Engineer: The target is a heavy-metal-associated domain-containing protein from Eubacteriales.

Target sequence: MKKKITITGMNCGHCVARVKGIFEENNKVNNVEVMLEGSYVLLDSTLSDEEIVKILGEDYPVVSIEELLA

Starting nanobody, numbered sequentially along the chain: QVQLVESGGGLVQAGGSLRLSCAASGRTRSLSIMAWFRQAPGKEREFVAAVTWKGRTYYADSVKGRFTISRDNAKNTVFLQMNSLKPEDTAVYYCAADDYVRSRFSEDDFDYWGQGTQVTVSS

The predicted pose of the binder on its target:
């Protein structure tokens, strides 16, 4: 399932690497791309929306999650 | 559904070393991260170190260079090698684990906890 996750709290390139690393360390994630411009994550995973919010926690509040057509 | 049992605590003189172990049992294949926390009397439980199932490690600044966390996935066991121990390292050390690697390593980010093992560092 491919999703676009818009977040806040990601203000620099180091945050991009941190967010990418968090998702990459989770077994349900197949691919992750993190975009500083526009502040979003492109995620190919079997994670539910609730799991995504839990993983990102208070550091990266989720604004929206959109399913992307394959 | 996951049980964590710590061992290896004890009394040691400042400058000494201890190795803690934590064995996980039950539904352990989902544990993406295992960690150590500690709590000194009168203080909040604080993060010490974590290791993911894939082998990435994280350390609190206060222990970097002195403590090493490692994990044996086949035995579902996490270890904490503590070197150059100081009196301020005296605490109950807790093993923790979670299904997910999350953005922070606070007490609330881990669902599974051991009962703790006492480490006392004398001056």

Analyst: All structures and outcomes here are computed predictions, with no experimental check.

Engineer: Categorise the first step, Ser32Tyr with Arg104Lys in the binder: affinity-enhancing, affinity-reducing or affinity-neutral?

Analyst: Predicted to be strongly affinity-reducing. Ser32 in CDR1 only grazes target Glu25, Asn26 and Asn27, while Arg104 in CDR3 forms a salt bridge with target Asp59. The variant has no reliable pose, and this step cannot separate the two replacements. The starting design remains the baseline.

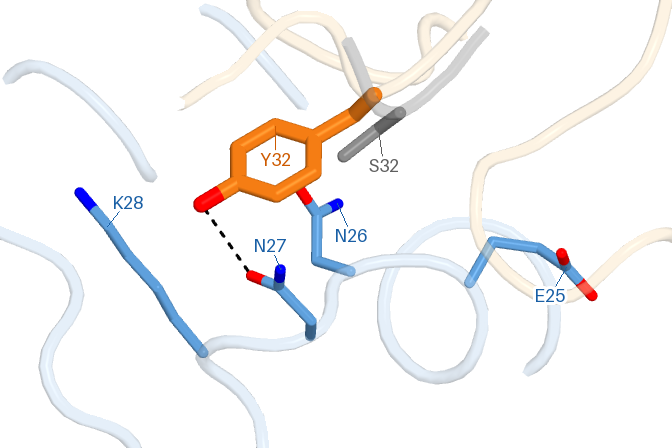
Ser32Tyr near target Glu25, Asn26 and Asn27, with the old side chain gray, the new one orange and target residues blue. Only one of the repeated predictions is pictured each time, with dashes for its possible hydrogen bonds; the description keeps to bonds found in a majority of the models.

Engineer: Evaluate Arg104Pro: better binder, worse binder or equivalent?

Analyst: A much worse binder, by prediction. Arg104 rests against target Asp59 and pairs with its charge; with proline, no convincing complex forms. Proline removes the positive charge and restricts the backbone, and either could be responsible. Arg104 stays.

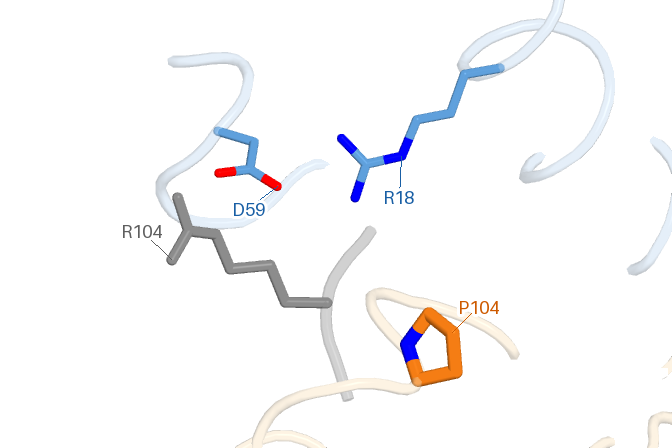
Arg104Pro, laid onto the earlier design's pose, with target Arg18 and Asp59.

Engineer: Before I put Ser103Gly on the order sheet, does it hurt binding?

Analyst: Yes, predicted binding suffers. The backbone of Ser103 in CDR3 hydrogen-bonds to target Arg18 and the Ile55 backbone. The serine also bonds to the target's Leu56 backbone and lies against Leu56 and Tyr60. Glycine leaves the placement uncertain, perhaps because it loosens the loop and has no side chain to pack. The baseline holds.

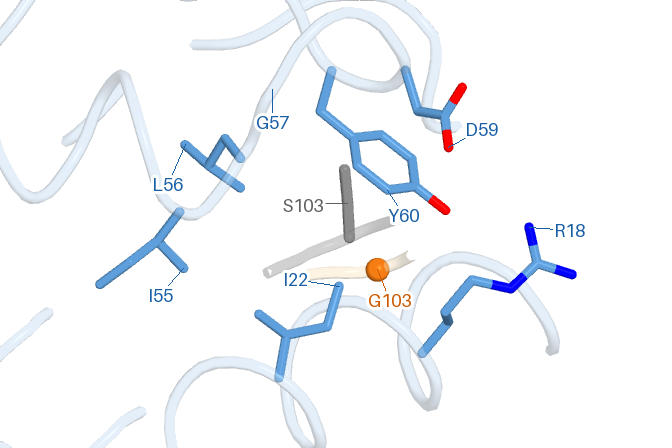
Ser103Gly among target Arg18, Ile55, Leu56 and Tyr60.

Engineer: How would you categorise Ser103Ala?

Analyst: Affinity-enhancing in the predictions, so it joins the baseline. Alanine keeps the backbone bonds to target Arg18 and Ile55 and the packing against Tyr60, but gives up the Leu56 contacts. Elsewhere, binder Trp53 now meets target Asn27, and binder Tyr100 reaches target Leu47. The hydroxyl appears dispensable, and a methyl group may suit these largely nonpolar neighbours while steadying the loop more than glycine does.

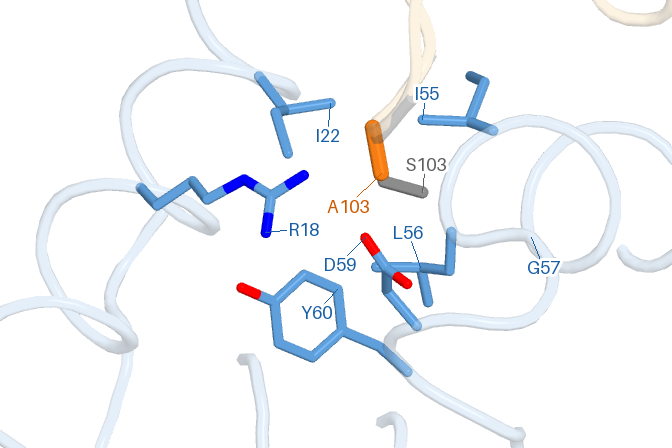
Ser103Ala among target Arg18, Ile55, Leu56 and Tyr60.

Engineer: Does Ser32Tyr with Asp99Gly make a better, worse or equivalent binder?

Analyst: A far worse one, as modelled, so neither is kept. Ser32 skims target Glu25, Asn26 and Asn27, and Asp99 in CDR3 hardly reaches Asn26. The variant cannot be placed with confidence. Such faint contacts do not explain the loss or show which replacement causes it.

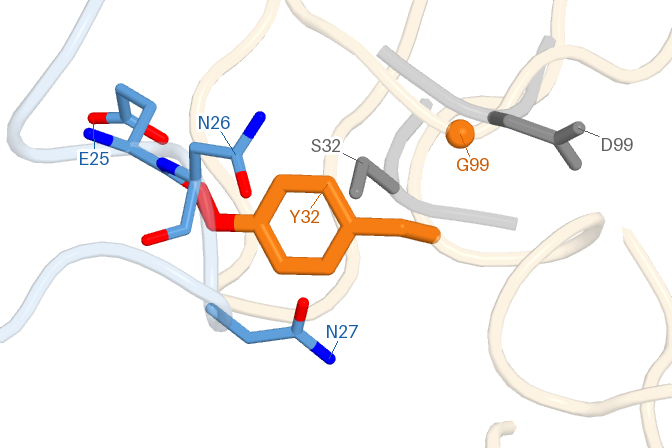
Ser32Tyr and Asp99Gly with target Glu25, Asn26 and Asn27.

Engineer: Would ordering Tyr100Phe cost me any binding?

Analyst: No, it is predicted to be essentially neutral, and the baseline keeps tyrosine. Tyr100 in CDR3 lies against target Leu47, Glu51, Lys54 and Ile55 and hydrogen-bonds to Glu51. Phenylalanine loses that bond and the Lys54 contact but retains the rest, which suggests the hydroxyl adds little overall.

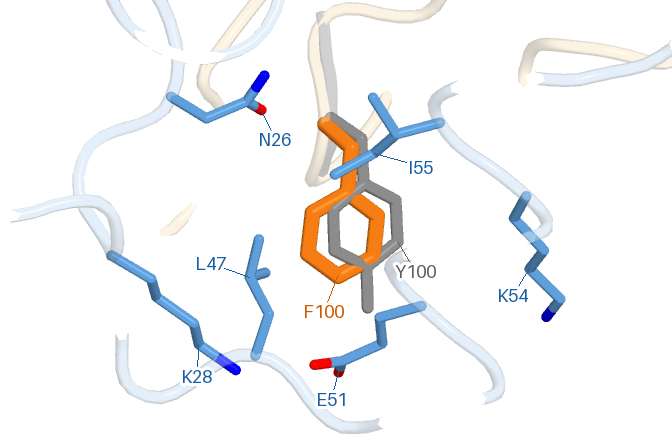
Tyr100Phe beside target Leu47, Glu51, Lys54 and Ile55.

Engineer: Is Tyr58Trp affinity-enhancing, reducing or neutral?

Analyst: Affinity-neutral, as computed, so it is not adopted. Tyr58 in CDR2 just brushes target Glu25, and tryptophan makes no lasting contact. This peripheral position seems to accept a larger ring without profiting from it.

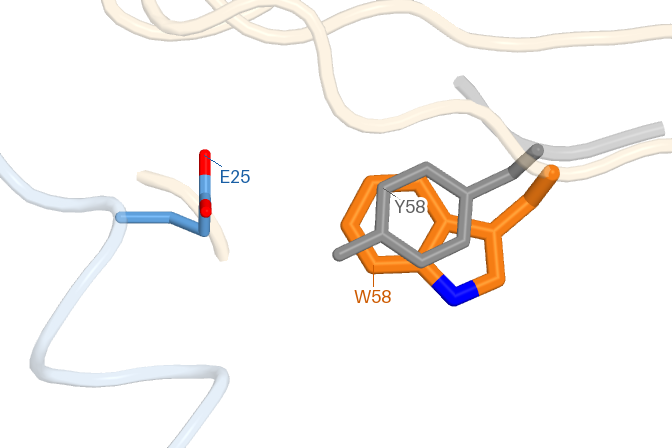
Tyr58Trp with target Glu25.

Engineer: Evaluate Ser32Tyr on its own.

Analyst: A much worse predicted binder, so serine stays. Its light contact with target Glu25, Asn26 and Asn27 gives way to a complex with no dependable pose. I infer that there is too little room for a ring. This replacement could account for both earlier paired losses, leaving the individual effects of Arg104Lys and Asp99Gly unknown.

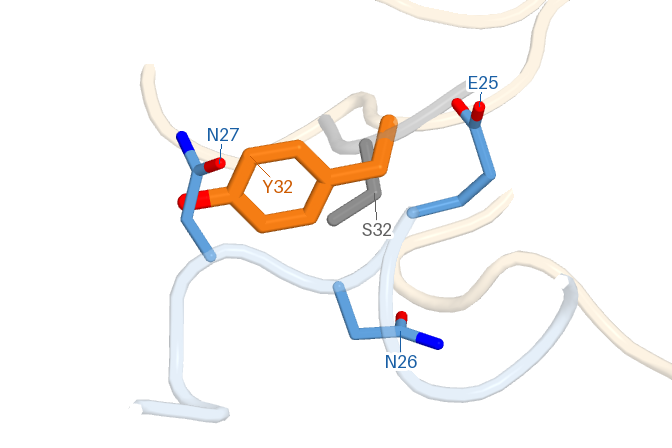
Ser32Tyr next to target Glu25, Asn26 and Asn27.

Engineer: Before I order Phe110Leu, does it hurt binding?

Analyst: Yes, modelled binding suffers badly, and the baseline is unchanged. Phe110 in CDR3 has no consistent target contact, yet with leucine the nanobody finds no clear position. The contacts do not explain this, though the ring may support the loop's shape from within.

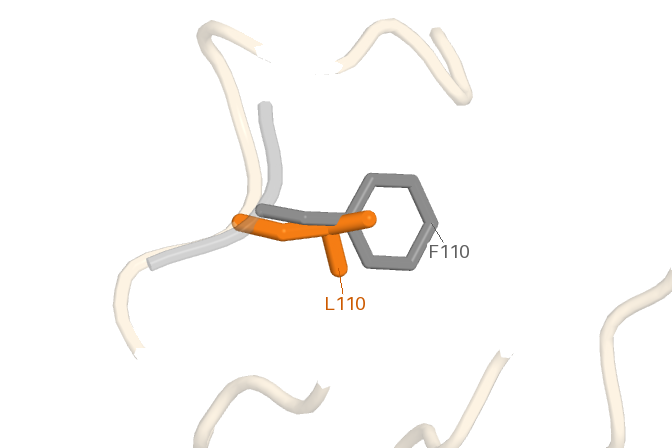
Phe110Leu, with no target residue close enough to be drawn.

Engineer: Categorise Trp53Arg together with Arg102Pro.

Analyst: Predicted to be sharply affinity-reducing, so both are dropped. Trp53 in CDR2 leans on target Asn27, and Arg102 in CDR3 lies along the target's helical Lys54 and Ile55. No trustworthy pose remains afterwards. Proline might distort CDR3, but the pair does not isolate that effect.

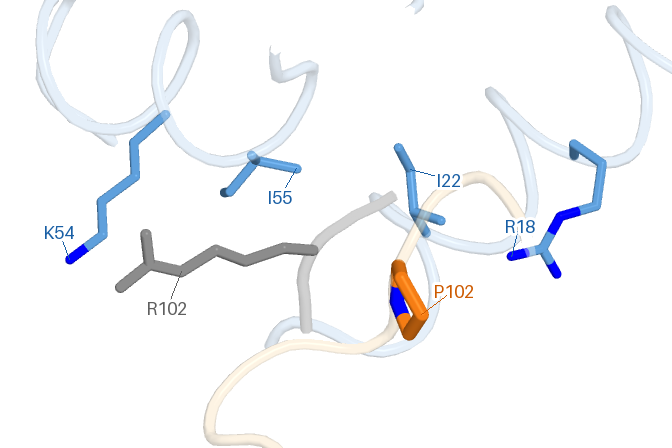
Arg102Pro with target Arg18, Ile22, Lys54 and Ile55.

Engineer: Trp53Asn with Tyr58Phe: better, worse or equivalent?

Analyst: A better binder, by prediction, and both enter the baseline. Where tryptophan rests on target Asn27, asparagine only grazes Glu25 and Asn27. Phe58 loses tyrosine's faint touch on target Glu25, and binder Tyr100 loses target Leu47. These reduced contacts do not explain the gain, and neither replacement can take the credit alone.

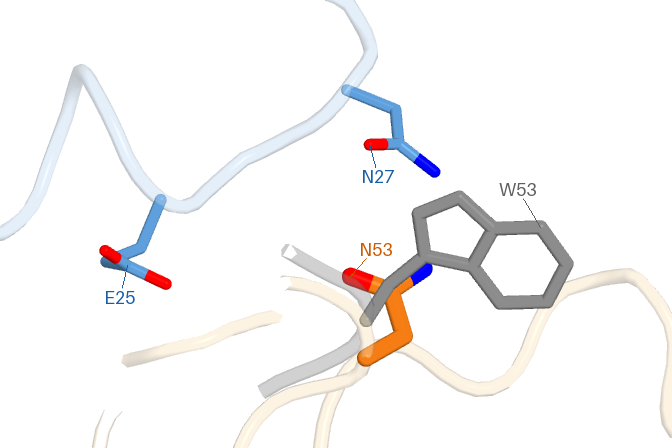
Trp53Asn near target Glu25 and Asn27.

Engineer: If Asn53Arg goes on the order sheet, does binding suffer?

Analyst: Yes, it is expected to weaken, so Asn53 stays. Asparagine lightly touches target Glu25 and Asn27, whereas arginine only brushes Asn27. It forms no salt bridge with Glu25, so the long, charged side chain seems to bring nothing useful here.

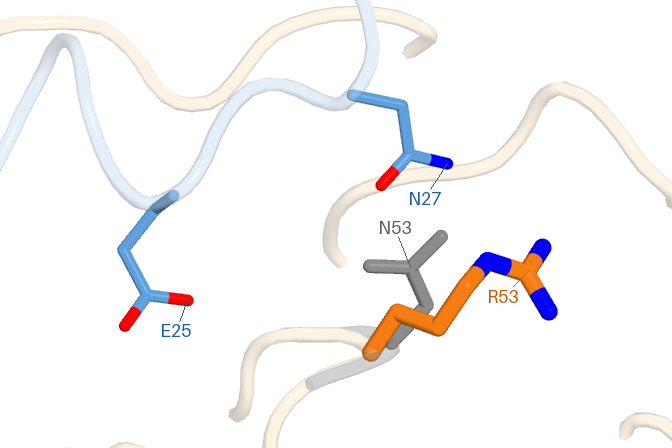
Asn53Arg near target Glu25 and Asn27.

Engineer: Which category fits Lys54Tyr in the binder?

Analyst: Strongly affinity-reducing, as computed. The binder's Lys54 in CDR2 hydrogen-bonds to the backbone of target Glu24 and sits against Glu25. With tyrosine, the binding arrangement is unresolved. A flexible, positive side chain probably suits this acidic end of a helix better than a neutral ring. Lysine stays.

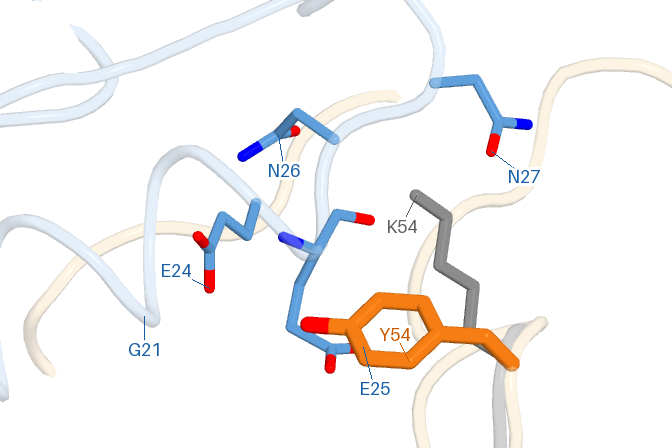
Binder Lys54Tyr, laid onto the earlier design's pose, with target Gly21, Glu24 and Glu25.

Engineer: How does Arg102Met compare with the baseline as a binder?

Analyst: Far worse in the predictions, so it is set aside. Arginine packs against target Lys54 and Ile55, while methionine yields no reliable pose. Removing a positive charge near a lysine might look attractive, but a long nonpolar chain apparently cannot stand in for arginine.

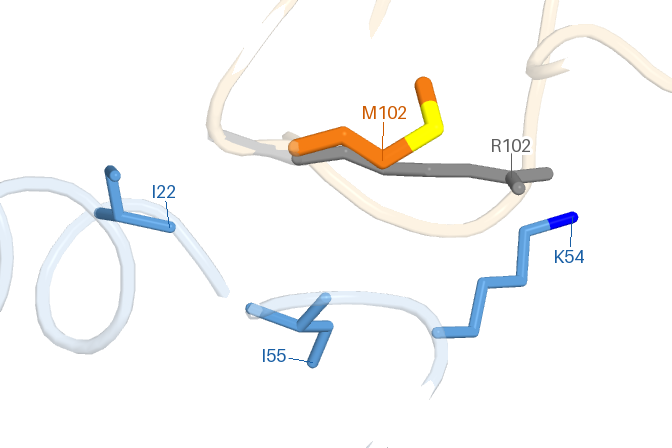
Arg102Met with target Ile22, Lys54 and Ile55.

Engineer: Before I order Tyr100Leu, tell me whether it hurts binding.

Analyst: No, it is predicted to help greatly, and it becomes part of the baseline. Leucine keeps tyrosine's packing against target Glu51, Lys54 and Ile55, without the Glu51 hydrogen bond. Since phenylalanine also drops that bond and gains nothing, shape is the likelier cause. A compact, branched side chain may fit this helix face better than a flat ring.

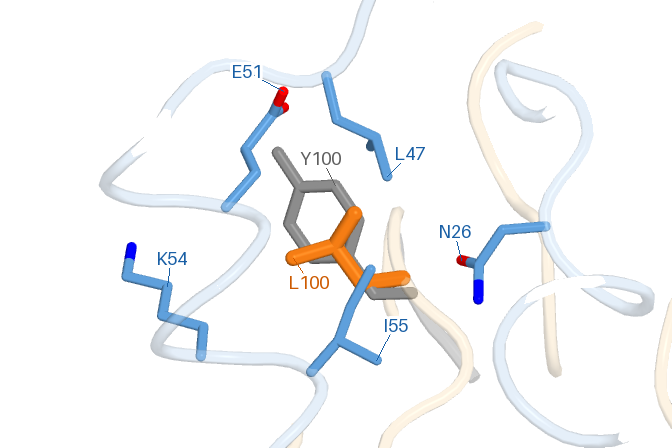
Tyr100Leu beside target Glu51, Lys54 and Ile55.

Engineer: Categorise Phe58Leu for affinity: enhancing, reducing or neutral?

Analyst: Heavily reducing, as modelled, so Phe58 remains. In this baseline it just reaches target Ile22. Leucine has no persistent contact, although binder Asn53 gains a hydrogen bond to target Asn27. That leaves the loss unexplained. With tyrosine, tryptophan and phenylalanine all tolerated, a ring here may support the nanobody's own structure.

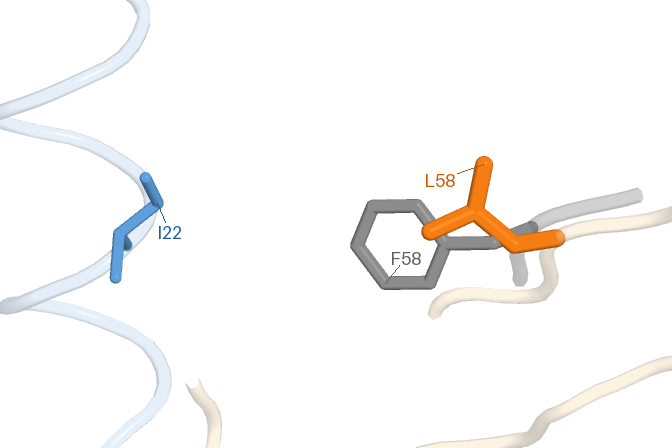
Phe58Leu with target Ile22.

Engineer: Evaluate Arg102Ile: better, worse or equivalent?

Analyst: A much worse predicted binder, so Arg102 stays. Isoleucine still meets target Lys54 and Ile55, but binder Leu100 loses target Lys54, and binder Ala103 loses target Tyr60. Meanwhile, binder Leu31, Ser32 and Asn53 gain hydrogen bonds to target Asn27. This suggests a shifted interface whose new bonds do not repay the lost CDR3 packing.

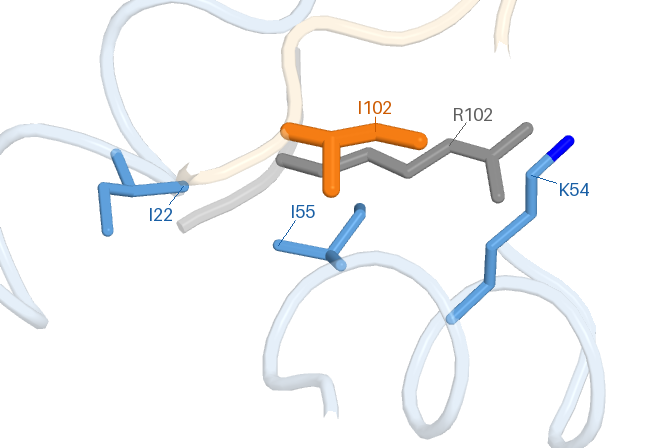
Arg102Ile with target Ile22, Lys54 and Ile55.

Engineer: Would Leu100Ala hurt binding if I ordered it?

Analyst: Yes, predicted binding suffers severely, and leucine stays. Leu100 covers target Glu51, Lys54 and Ile55, whereas the alanine variant has no convincing placement. A methyl group is probably too short to reach that surface.

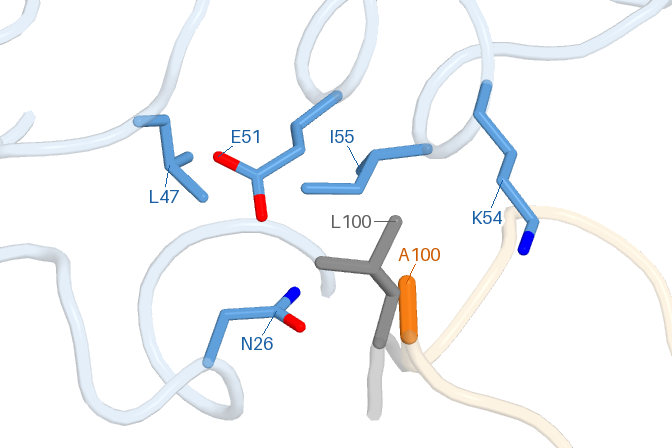
Leu100Ala beside target Glu51, Lys54 and Ile55.

Engineer: Which design comes out best overall?

Analyst: The one carrying Trp53Asn, Tyr58Phe, Tyr100Leu and Ser103Ala. It is predicted to bind far better than the start, with a confidently modelled interface.

Final sequence: QVQLVESGGGLVQAGGSLRLSCAASGRTRSLSIMAWFRQAPGKEREFVAAVTNKGRTFYADSVKGRFTISRDNAKNTVFLQMNSLKPEDTAVYYCAADDLVRARFSEDDFDYWGQGTQVTVSS

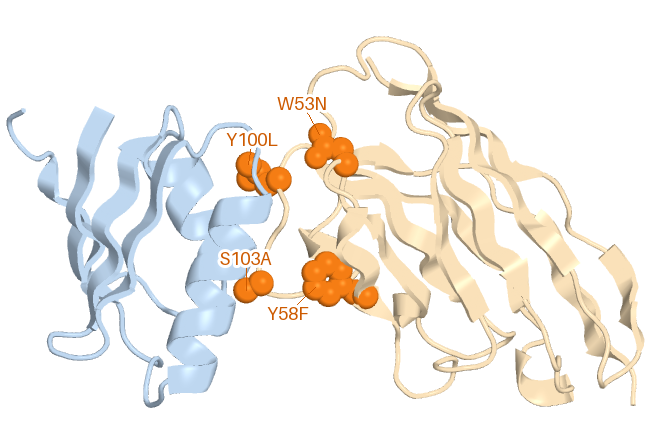
The whole final complex, with the target pale blue, the binder pale orange and the side chains that differ from the start as orange spheres.

Engineer: What does this target want from a binder?

Analyst: The predictions favor an interface carried by CDR2 and CDR3. In CDR2, Thr52, Lys54 and Arg56 gather around target Glu25, with Thr52 hydrogen-bonding to it and Lys54 to the Glu24 backbone. Polar and positive side chains appear to suit that acidic patch.

In CDR3, they favor a medium-sized aliphatic leucine at 100 against target Glu51, Lys54 and Ile55, and a small alanine at 103 against target Tyr60, its backbone bonded to Arg18 and Ile55. Binder Val101 contacts target Glu25 and Asn26. Arginine is preferred at 102, alongside target Lys54 and Ile55, and at 104, paired with target Asp59.

Around that core, they favor serine at binder position 32, asparagine over arginine at 53, and aromatic rings at 58 and 110, even though these residues make little or no target contact. They argue against tyrosine at 32 or 54, alanine at 100, methionine or isoleucine at 102, glycine at 103 and proline at 104.